A site spread across loops, short strands and helices poses a mixed chemical problem: a binder must satisfy backbone groups, hydroxyls and carboxylates while covering the scattered nonpolar surface between them. Here an antibody Fv faced such a site on a cytochrome b5 heme-binding domain-containing protein from Bacillota. All structures and effects on binding were computed from a model's assessment of the interface, and none was measured.

Target sequence: MRLNMAQTFTKEELKQYDGQDGRKAYVAIDGTVYDLTDVPAWQGGKHHGQMAGNDLSEVIKKAPHQKSVLAKLPVVGTLTD

Starting antibody: VH: QVQLQESGPGLVKPSETLSLTCTVSGFSVGSKALHWVRQAPGKGLEWLGVIISAGNTAYNTPFTSRLTISVDTSKNQFSLKLSSVTAADTAVYYCARLGSSGTTHWGQGTLVTVSS VL: EIVLTQSPDFQSVTPKEKVTITCRASQSVNSKLHWYQQKPDQSPKLLIKHASTLESGIPSRFSGSGSGTDFTLTINSLEAEDAATYYCQQHLYVPFTFGQGTKLEIK

Computed backbone of the complex, before any changes:
Amino acid sequence: MRLNMAQTFTKEELKQYDGQDGRKAYVAIDGTVYDLTDVPAWQGGKHHGQMAGNDLSEVIKKAPHQKSVLAKLPVVGTLTD
Amino acid sequence: QVQLQESGPGLVKPSETLSLTCTVSGFSVGSKALHWVRQAPGKGLEWLGVIISAGNTAYNTPFTSRLTISVDTSKNQFSLKLSSVTAADTAVYYCARLGSSGTTHWGQGTLVTVSS
Amino acid sequence: EIVLTQSPDFQSVTPKEKVTITCRASQSVNSKLHWYQQKPDQSPKLLIKHASTLESGIPSRFSGSGSGTDFTLTINSLEAEDAATYYCQQHLYVPFTFGQGTKLEIK
Repeated sequence: MRLNMAQTFTKEELKQYDGQDGRKAYVAIDGTVYDLTDVPAWQGGKHHGQMAGNDLSEVIKKAPHQKSVLAKLPVVGTLTD
Repeated sequence: QVQLQESGPGLVKPSETLSLTCTVSGFSVGSKALHWVRQAPGKGLEWLGVIISAGNTAYNTPFTSRLTISVDTSKNQFSLKLSSVTAADTAVYYCARLGSSGTTHWGQGTLVTVSS
Repeated sequence: EIVLTQSPDFQSVTPKEKVTITCRASQSVNSKLHWYQQKPDQSPKLLIKHASTLESGIPSRFSGSGSGTDFTLTINSLEAEDAATYYCQQHLYVPFTFGQGTKLEIK
């Protein structure tokens, strides 16, 4: 069950959710913003050279298994840019 | 230059489906969230819904059972279908890009009248 | 749903006077609030974005202020061309919502 799909983000606002210094970690994929704060592989906001707080839509095309895993995470809103 | 333009029939009979198309230029329909807003004659603005990507839509609560928003990337268009219309659906319909960080872009609007 | 309530609904105003229009949100919208001007038979025209940022091409007599739940649009020296209906719109949460509108007329 998705909670609060309605919240909007800009790319600049998204950058604030970088998973560093106790901040939440969010990523955007195809306009949807996911919360990966509690994903152990993304602790500290980094995973295999990728950083939370970014639109990973293009990067994730090269890693379809990662896209399917990330798509199961909680949705926190949309990237309206 | 970002431009949006609504098109479709100006007259729709009660109980039928209102169908409108927004043709977009200056950006790809798949790259930005795109909205429909309407305004009944002499009334205020009413947000109808948004399409963020194909299969990812949100609709205003009164319209969840009647409204469909979809995209056609090959024509750089997105569309609105509103089923089971009544006279209360008579309005000017706007397509719009309502970006949070930048400016907003609105079509010129198209009047749709629901009448027998 | 976030309800935006504008005040006043209508105001008849003398040219060169200062006009203040308010918008109150039923819950915080942070600074994600736009102000629009709409003239008859026209699309809404963006005046102020993000509560206080003047849109490019809009005269400096327009300004916006506020955050959270209470917002103000100010026209410092009203001109005849400013006769229009004004709307606030929140863009923090979908569904986006608009205030009911404030109609300004010139005396």

HC and LC mark residues of the antibody's heavy and light chains, each numbered sequentially.

## Mutant 1: HC Asn56 and LC Tyr93

HC asparagine 56 to serine was paired with LC tyrosine 93 to lysine. The asparagine had grazed target Thr32, and the tyrosine had rested against target Gln7. The pair was predicted to diminish binding and was dropped. The complex could not be modelled reliably, leaving the cause open.

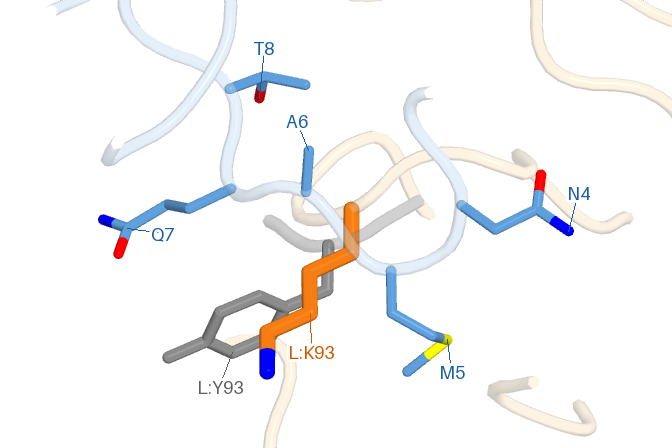
LC tyrosine 93 (gray) to lysine (orange), beside target Asn4 through Thr8 (blue). Here and below, any dashes link polar atoms that lie close in one sampled model; the discussion ignores those that don't recur across predictions.

## Mutant 2: HC Ala33

HC alanine 33 to leucine enlarged a CDR-H1 residue that had no consistent target contact. Predicted binding diminished, so alanine stayed. No dependable pose emerged, though the larger side chain may have lacked room in this arrangement.

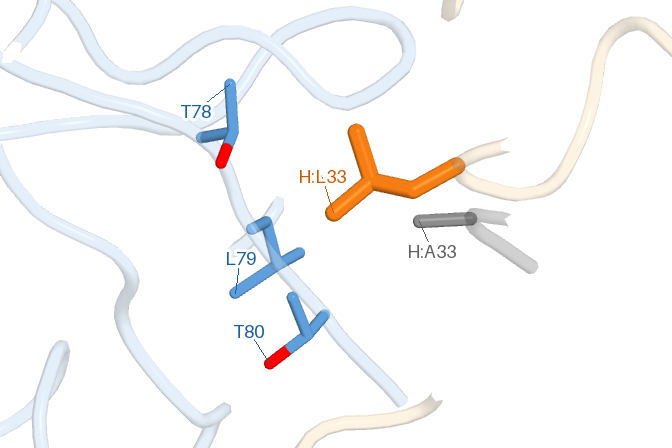
HC alanine 33 to leucine, near target Thr78, Leu79 and Thr80.

## Mutant 3: HC Ile52 and LC Lys32

HC isoleucine 52 to alanine accompanied LC lysine 32 to aspartate. The isoleucine had touched target Gly31 and Thr78, while the lysine had formed hydrogen bonds with target Thr8 and a salt bridge with Glu13. This mutant was predicted to diminish binding and was discarded. Its pose was uncertain, but lost packing or a carboxylate facing Glu13 could have been responsible.

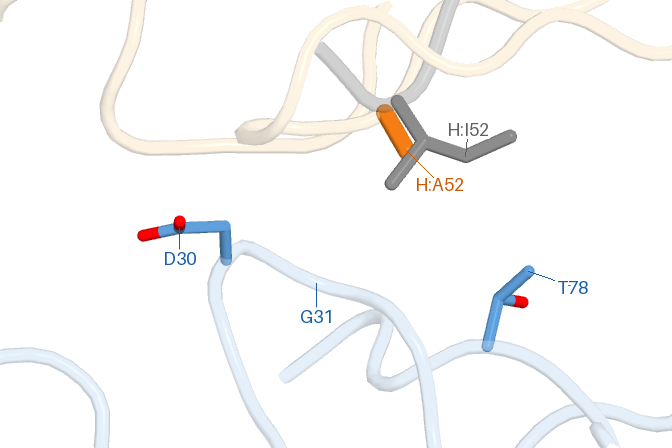
HC isoleucine 52 to alanine, overlaid on the earlier pose with target Asp30, Gly31 and Thr78.

## Mutant 4: LC Lys32 and LC Tyr93

LC lysine 32 to asparagine and LC tyrosine 93 to alanine replaced the partners of target Thr8, Glu13 and Gln7. Together they were predicted to diminish binding, and neither was kept. No trustworthy structure showed why, although asparagine cannot form a salt bridge and alanine covers little surface.

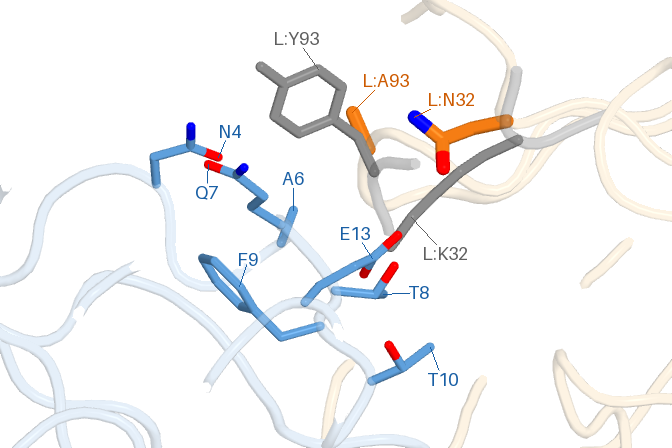
LC lysine 32 to asparagine and LC tyrosine 93 to alanine, overlaid on the earlier pose near target Gln7, Thr8 and Glu13.

## Mutant 5: LC Tyr93

LC tyrosine 93 to leucine changed only the CDR-L3 residue lying against target Gln7. The mutation was predicted to diminish binding, so tyrosine remained. The new contacts were unresolved, but the result suggested that nonpolar bulk alone could not replace the phenol ring.

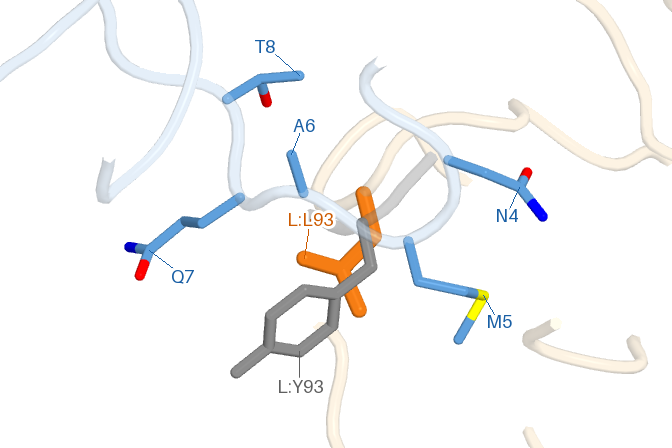
LC tyrosine 93 to leucine, beside target Asn4 through Thr8.

## Mutant 6: LC Pro95

LC proline 95 to leucine altered a CDR-L3 residue with no lasting hold on the target. It was predicted to boost binding, and this mutant became the working design. The leucine met target Asn4, and the antibody shifted. HC Ser100 gained a hydrogen bond to the backbone of target Thr80, and LC Val94 reached target Thr78, while packing at target Thr10 and some contacts with Thr8 disappeared. The gain may have come from the new packing or from freeing the loop of proline's constraint.

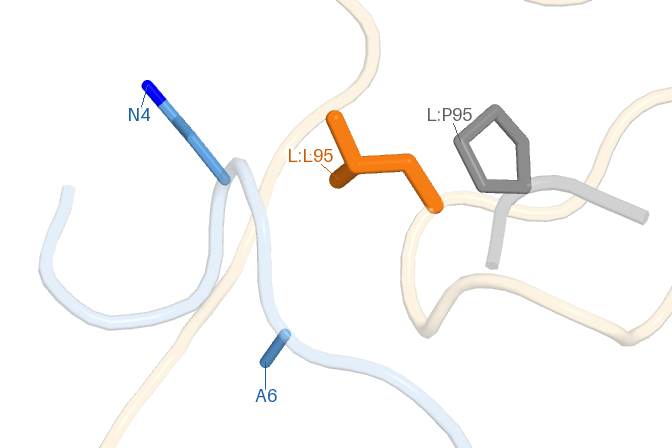
LC proline 95 to leucine, with target Asn4 and Ala6.

## Mutant 7: HC Asn56

HC asparagine 56 to threonine replaced a CDR-H2 side chain that brushed target Leu3 and Val75. Predicted binding hardly moved, and asparagine was retained. Threonine settled against Leu3, while LC Val94 traded target Thr78 for Gln7, changes that perhaps cancelled.

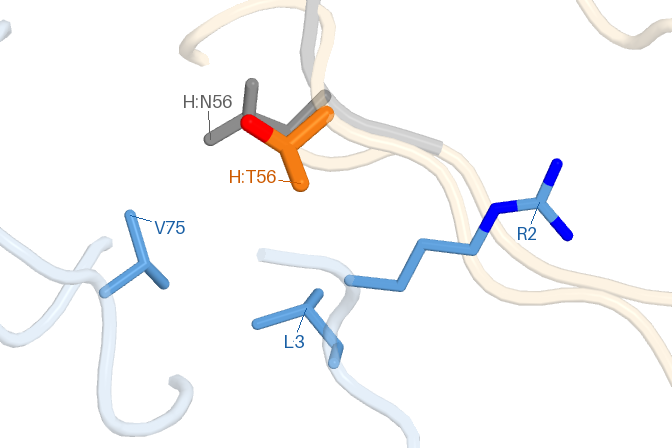
HC asparagine 56 to threonine, near target Arg2, Leu3 and Val75.

## Mutant 8: HC Gly30

HC glycine 30 to aspartate added charge where CDR-H1 skimmed target Asp30. With predicted binding essentially unchanged, the working design stood. The aspartate found no regular partner, and HC Ser100 lost its bond to target Thr80, suggesting that this bond contributed little.

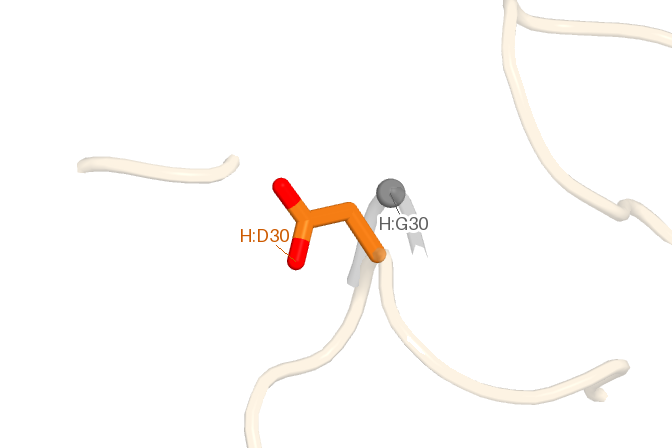
HC glycine 30 to aspartate, with no target residue near enough to show.

## Mutant 9: LC Leu95

LC leucine 95 to arginine changed the side chain beside target Asn4. Arginine was predicted to boost binding and was carried forward. It preserved the Asn4 packing, plausibly through its long aliphatic stem. HC Asn56 gained a hydrogen bond to target Arg2, which may have outweighed losing the one between HC Ser100 and target Thr80.

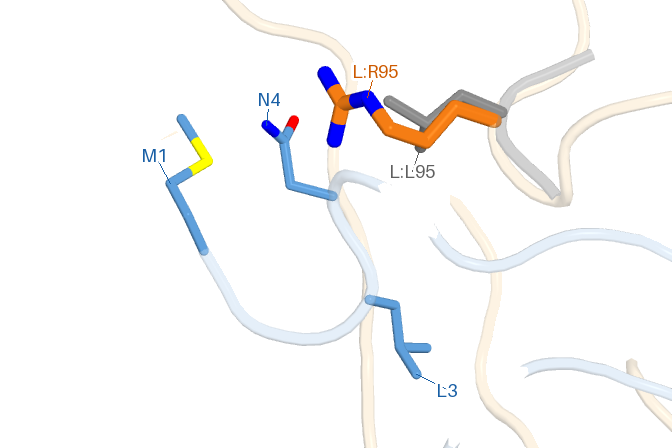
LC leucine 95 to arginine, with target Met1, Leu3 and Asn4.

## Mutant 10: HC Ala58 and LC Lys32

HC alanine 58 to methionine was combined with LC lysine 32 to histidine. The alanine had sat against target Leu3, and the lysine had still engaged target Thr8 and Glu13. The combination was predicted to diminish binding sharply and was rejected. No reliable pose distinguished between possible crowding by methionine and loss of the salt bridge with the shorter, mostly neutral histidine.

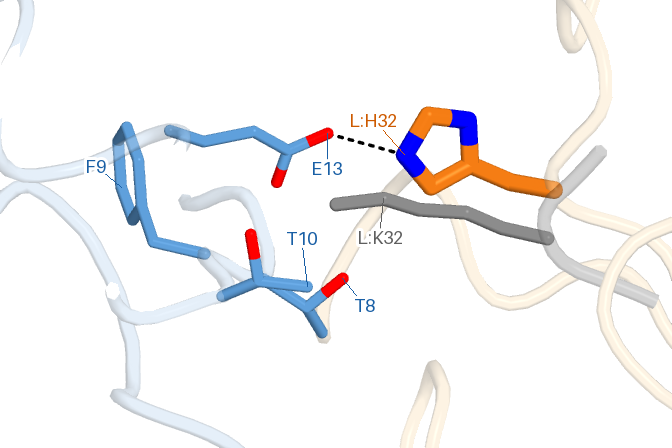
LC lysine 32 to histidine, near target Thr8, Phe9, Thr10 and Glu13.

## Mutant 11: HC Ile52 and LC Arg95

HC isoleucine 52 to leucine came with the reversion of LC arginine 95 to leucine. The isoleucine had contacted target Leu3, Thr32 and Thr78, and the arginine target Asn4. A boost in binding was predicted, and both mutations entered the working design.

HC Leu52 kept target Leu3 and Thr78, and LC Leu95 kept target Asn4. HC Ala54 reached target Tyr34, while the bond to target Arg2 was lost. Only HC Leu52 separated this design from mutant 6, which it had overtaken, so leucine's different branching probably seated CDR-H2 better.

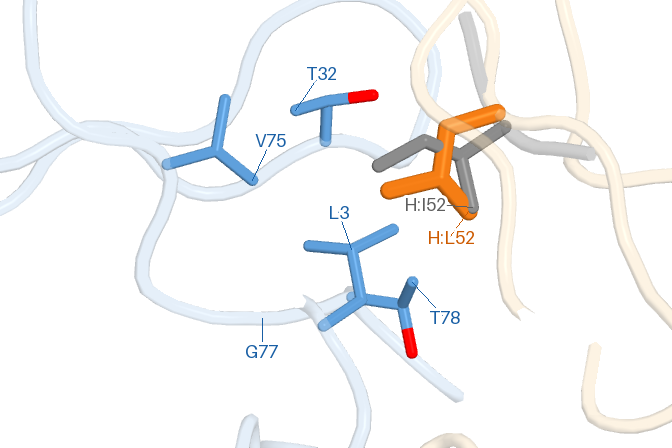
HC isoleucine 52 to leucine, among target Leu3, Thr32 and Thr78.

## Mutant 12: HC Ala33

HC alanine 33 to leucine was tried again, the alanine still lacking a stable contact. This time it was predicted to boost binding and was kept. Leucine lay against target Gly31 and Thr78, and HC Ser101 gained a backbone-to-backbone hydrogen bond with target Asp81. The intervening mutations and shift in pose had probably created a space that leucine could fill, which would explain the contrast with mutant 2.

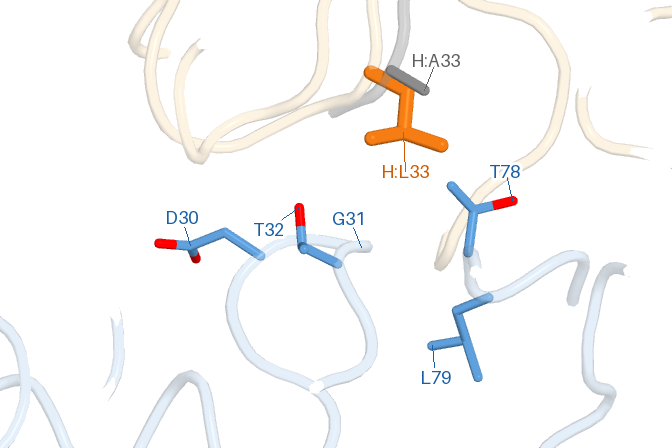
HC alanine 33 to leucine, near target Gly31, Thr32 and Thr78.

## Mutant 13: HC Ser101

HC serine 101 to aspartate changed the CDR-H3 residue whose backbone bonded to target Asp81. Binding was predicted to diminish greatly, and serine stayed. The aspartate only grazed Asp81, the backbone bond vanished, and LC His50 and LC His91 lost hold of target Thr80. Repulsion between the carboxylates probably displaced the target's C-terminal tail.

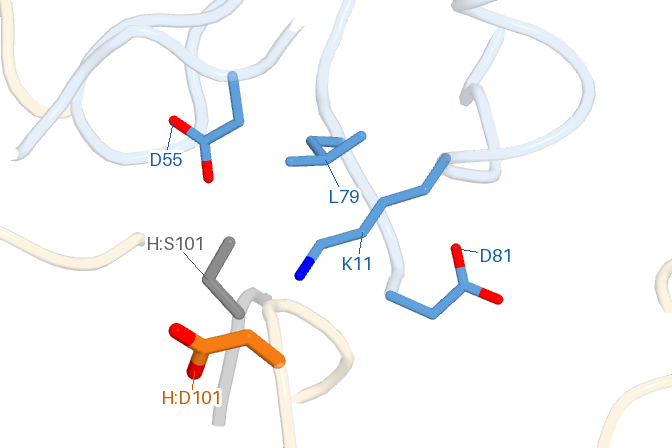
HC serine 101 to aspartate, with target Lys11, Asp55, Leu79 and Asp81.

## Mutant 14: HC Ala54

HC alanine 54 to serine added a hydroxyl to the residue touching target Tyr34. Predicted to boost binding, it joined the working design. Serine maintained that contact, and the backbone of HC Ser53 gained a hydrogen bond to target Thr32, although LC Tyr93 left target Gln7. The benefit may therefore have come indirectly, through a small adjustment of CDR-H2.

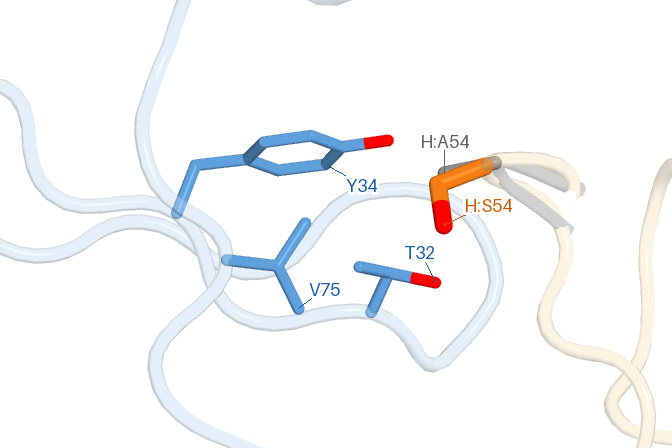
HC alanine 54 to serine, beside target Thr32, Tyr34 and Val75.

## Mutant 15: HC Gly99 and LC Val94

HC glycine 99 to proline was coupled with LC valine 94 to leucine. The glycine had lightly touched target Thr80 and Asp81. The valine had nestled among target Leu3, Ala6 and Thr78, sharing a backbone hydrogen bond with Ala6. The mutations were predicted to diminish binding and were set aside.

Proline lost the Asp81 contact and leucine lost Leu3, although new contacts formed elsewhere with target Leu3, Gln7 and Thr8. Either a stiffer CDR-H3 or a poorer fit in CDR-L3 might have been the cause.

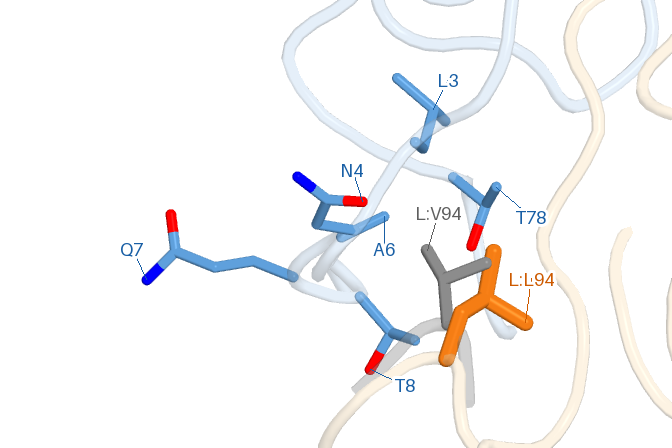
LC valine 94 to leucine, among target Leu3, Ala6 and Thr78.

## Mutant 16: HC Ser101

HC serine 101 to tyrosine put a ring on the backbone partner of target Asp81. Predicted binding stayed about level, so serine was retained. Tyrosine covered target Asp30, Gly31 and Leu79, and HC Ser100 took over the Asp81 bond. Lost LC packing at target Met5 and Thr80 may have offset these gains.

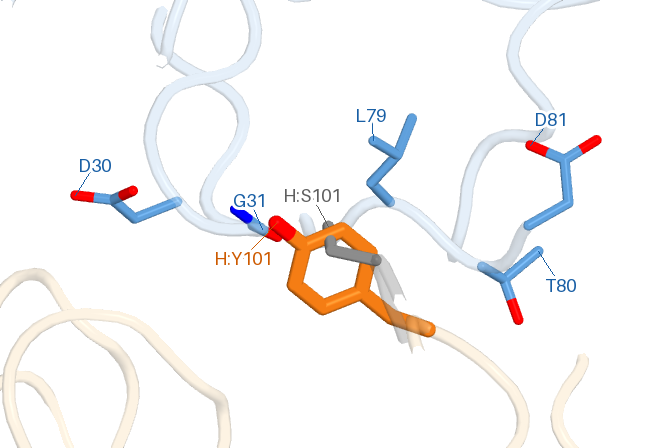
HC serine 101 to tyrosine, near target Asp30, Gly31, Leu79 and Asp81.

## The resulting design

Mutant 14 was the best overall and was predicted to bind far better than the starting antibody. It carried HC Leu33, HC Leu52, HC Ser54 and LC Leu95.

Final sequence: VH: QVQLQESGPGLVKPSETLSLTCTVSGFSVGSKLLHWVRQAPGKGLEWLGVILSSGNTAYNTPFTSRLTISVDTSKNQFSLKLSSVTAADTAVYYCARLGSSGTTHWGQGTLVTVSS VL: EIVLTQSPDFQSVTPKEKVTITCRASQSVNSKLHWYQQKPDQSPKLLIKHASTLESGIPSRFSGSGSGTDFTLTINSLEAEDAATYYCQQHLYVLFTFGQGTKLEIK

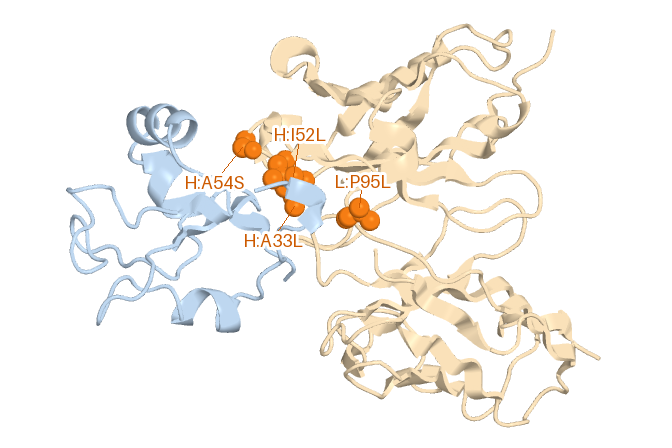
The final complex, with the target pale blue, the antibody pale orange and the side chains that differ from the start as orange spheres.

The predictions favored aliphatic packing around target Leu3, Gly31 and Thr78, supplied by HC Leu33, HC Leu52 and LC Val94, although HC Leu33 helped only after other changes. Beside target Asn4, they preferred leucine or arginine to proline at LC position 95, and beside target Tyr34, serine to alanine at HC position 54.

Polar contacts completed the modelled interface. The CDR-L3 backbone paired with target Ala6 and Thr8, HC Ser53 bonded to target Ile29, Asp30 and Thr32, and CDR-H3, LC His50 and LC His91 held the target's tail. LC Lys32 supplied a positive charge opposite target Glu13, and every mutant replacing it fared worse, though each carried a second mutation.

The predictions argued against leucine in place of LC Tyr93, at least in the starting design, and against combining HC Pro99 with LC Leu94. Above all, they favored a neutral residue at HC position 101, where serine and tyrosine were both accommodated but aspartate beside target Asp81 was heavily penalized.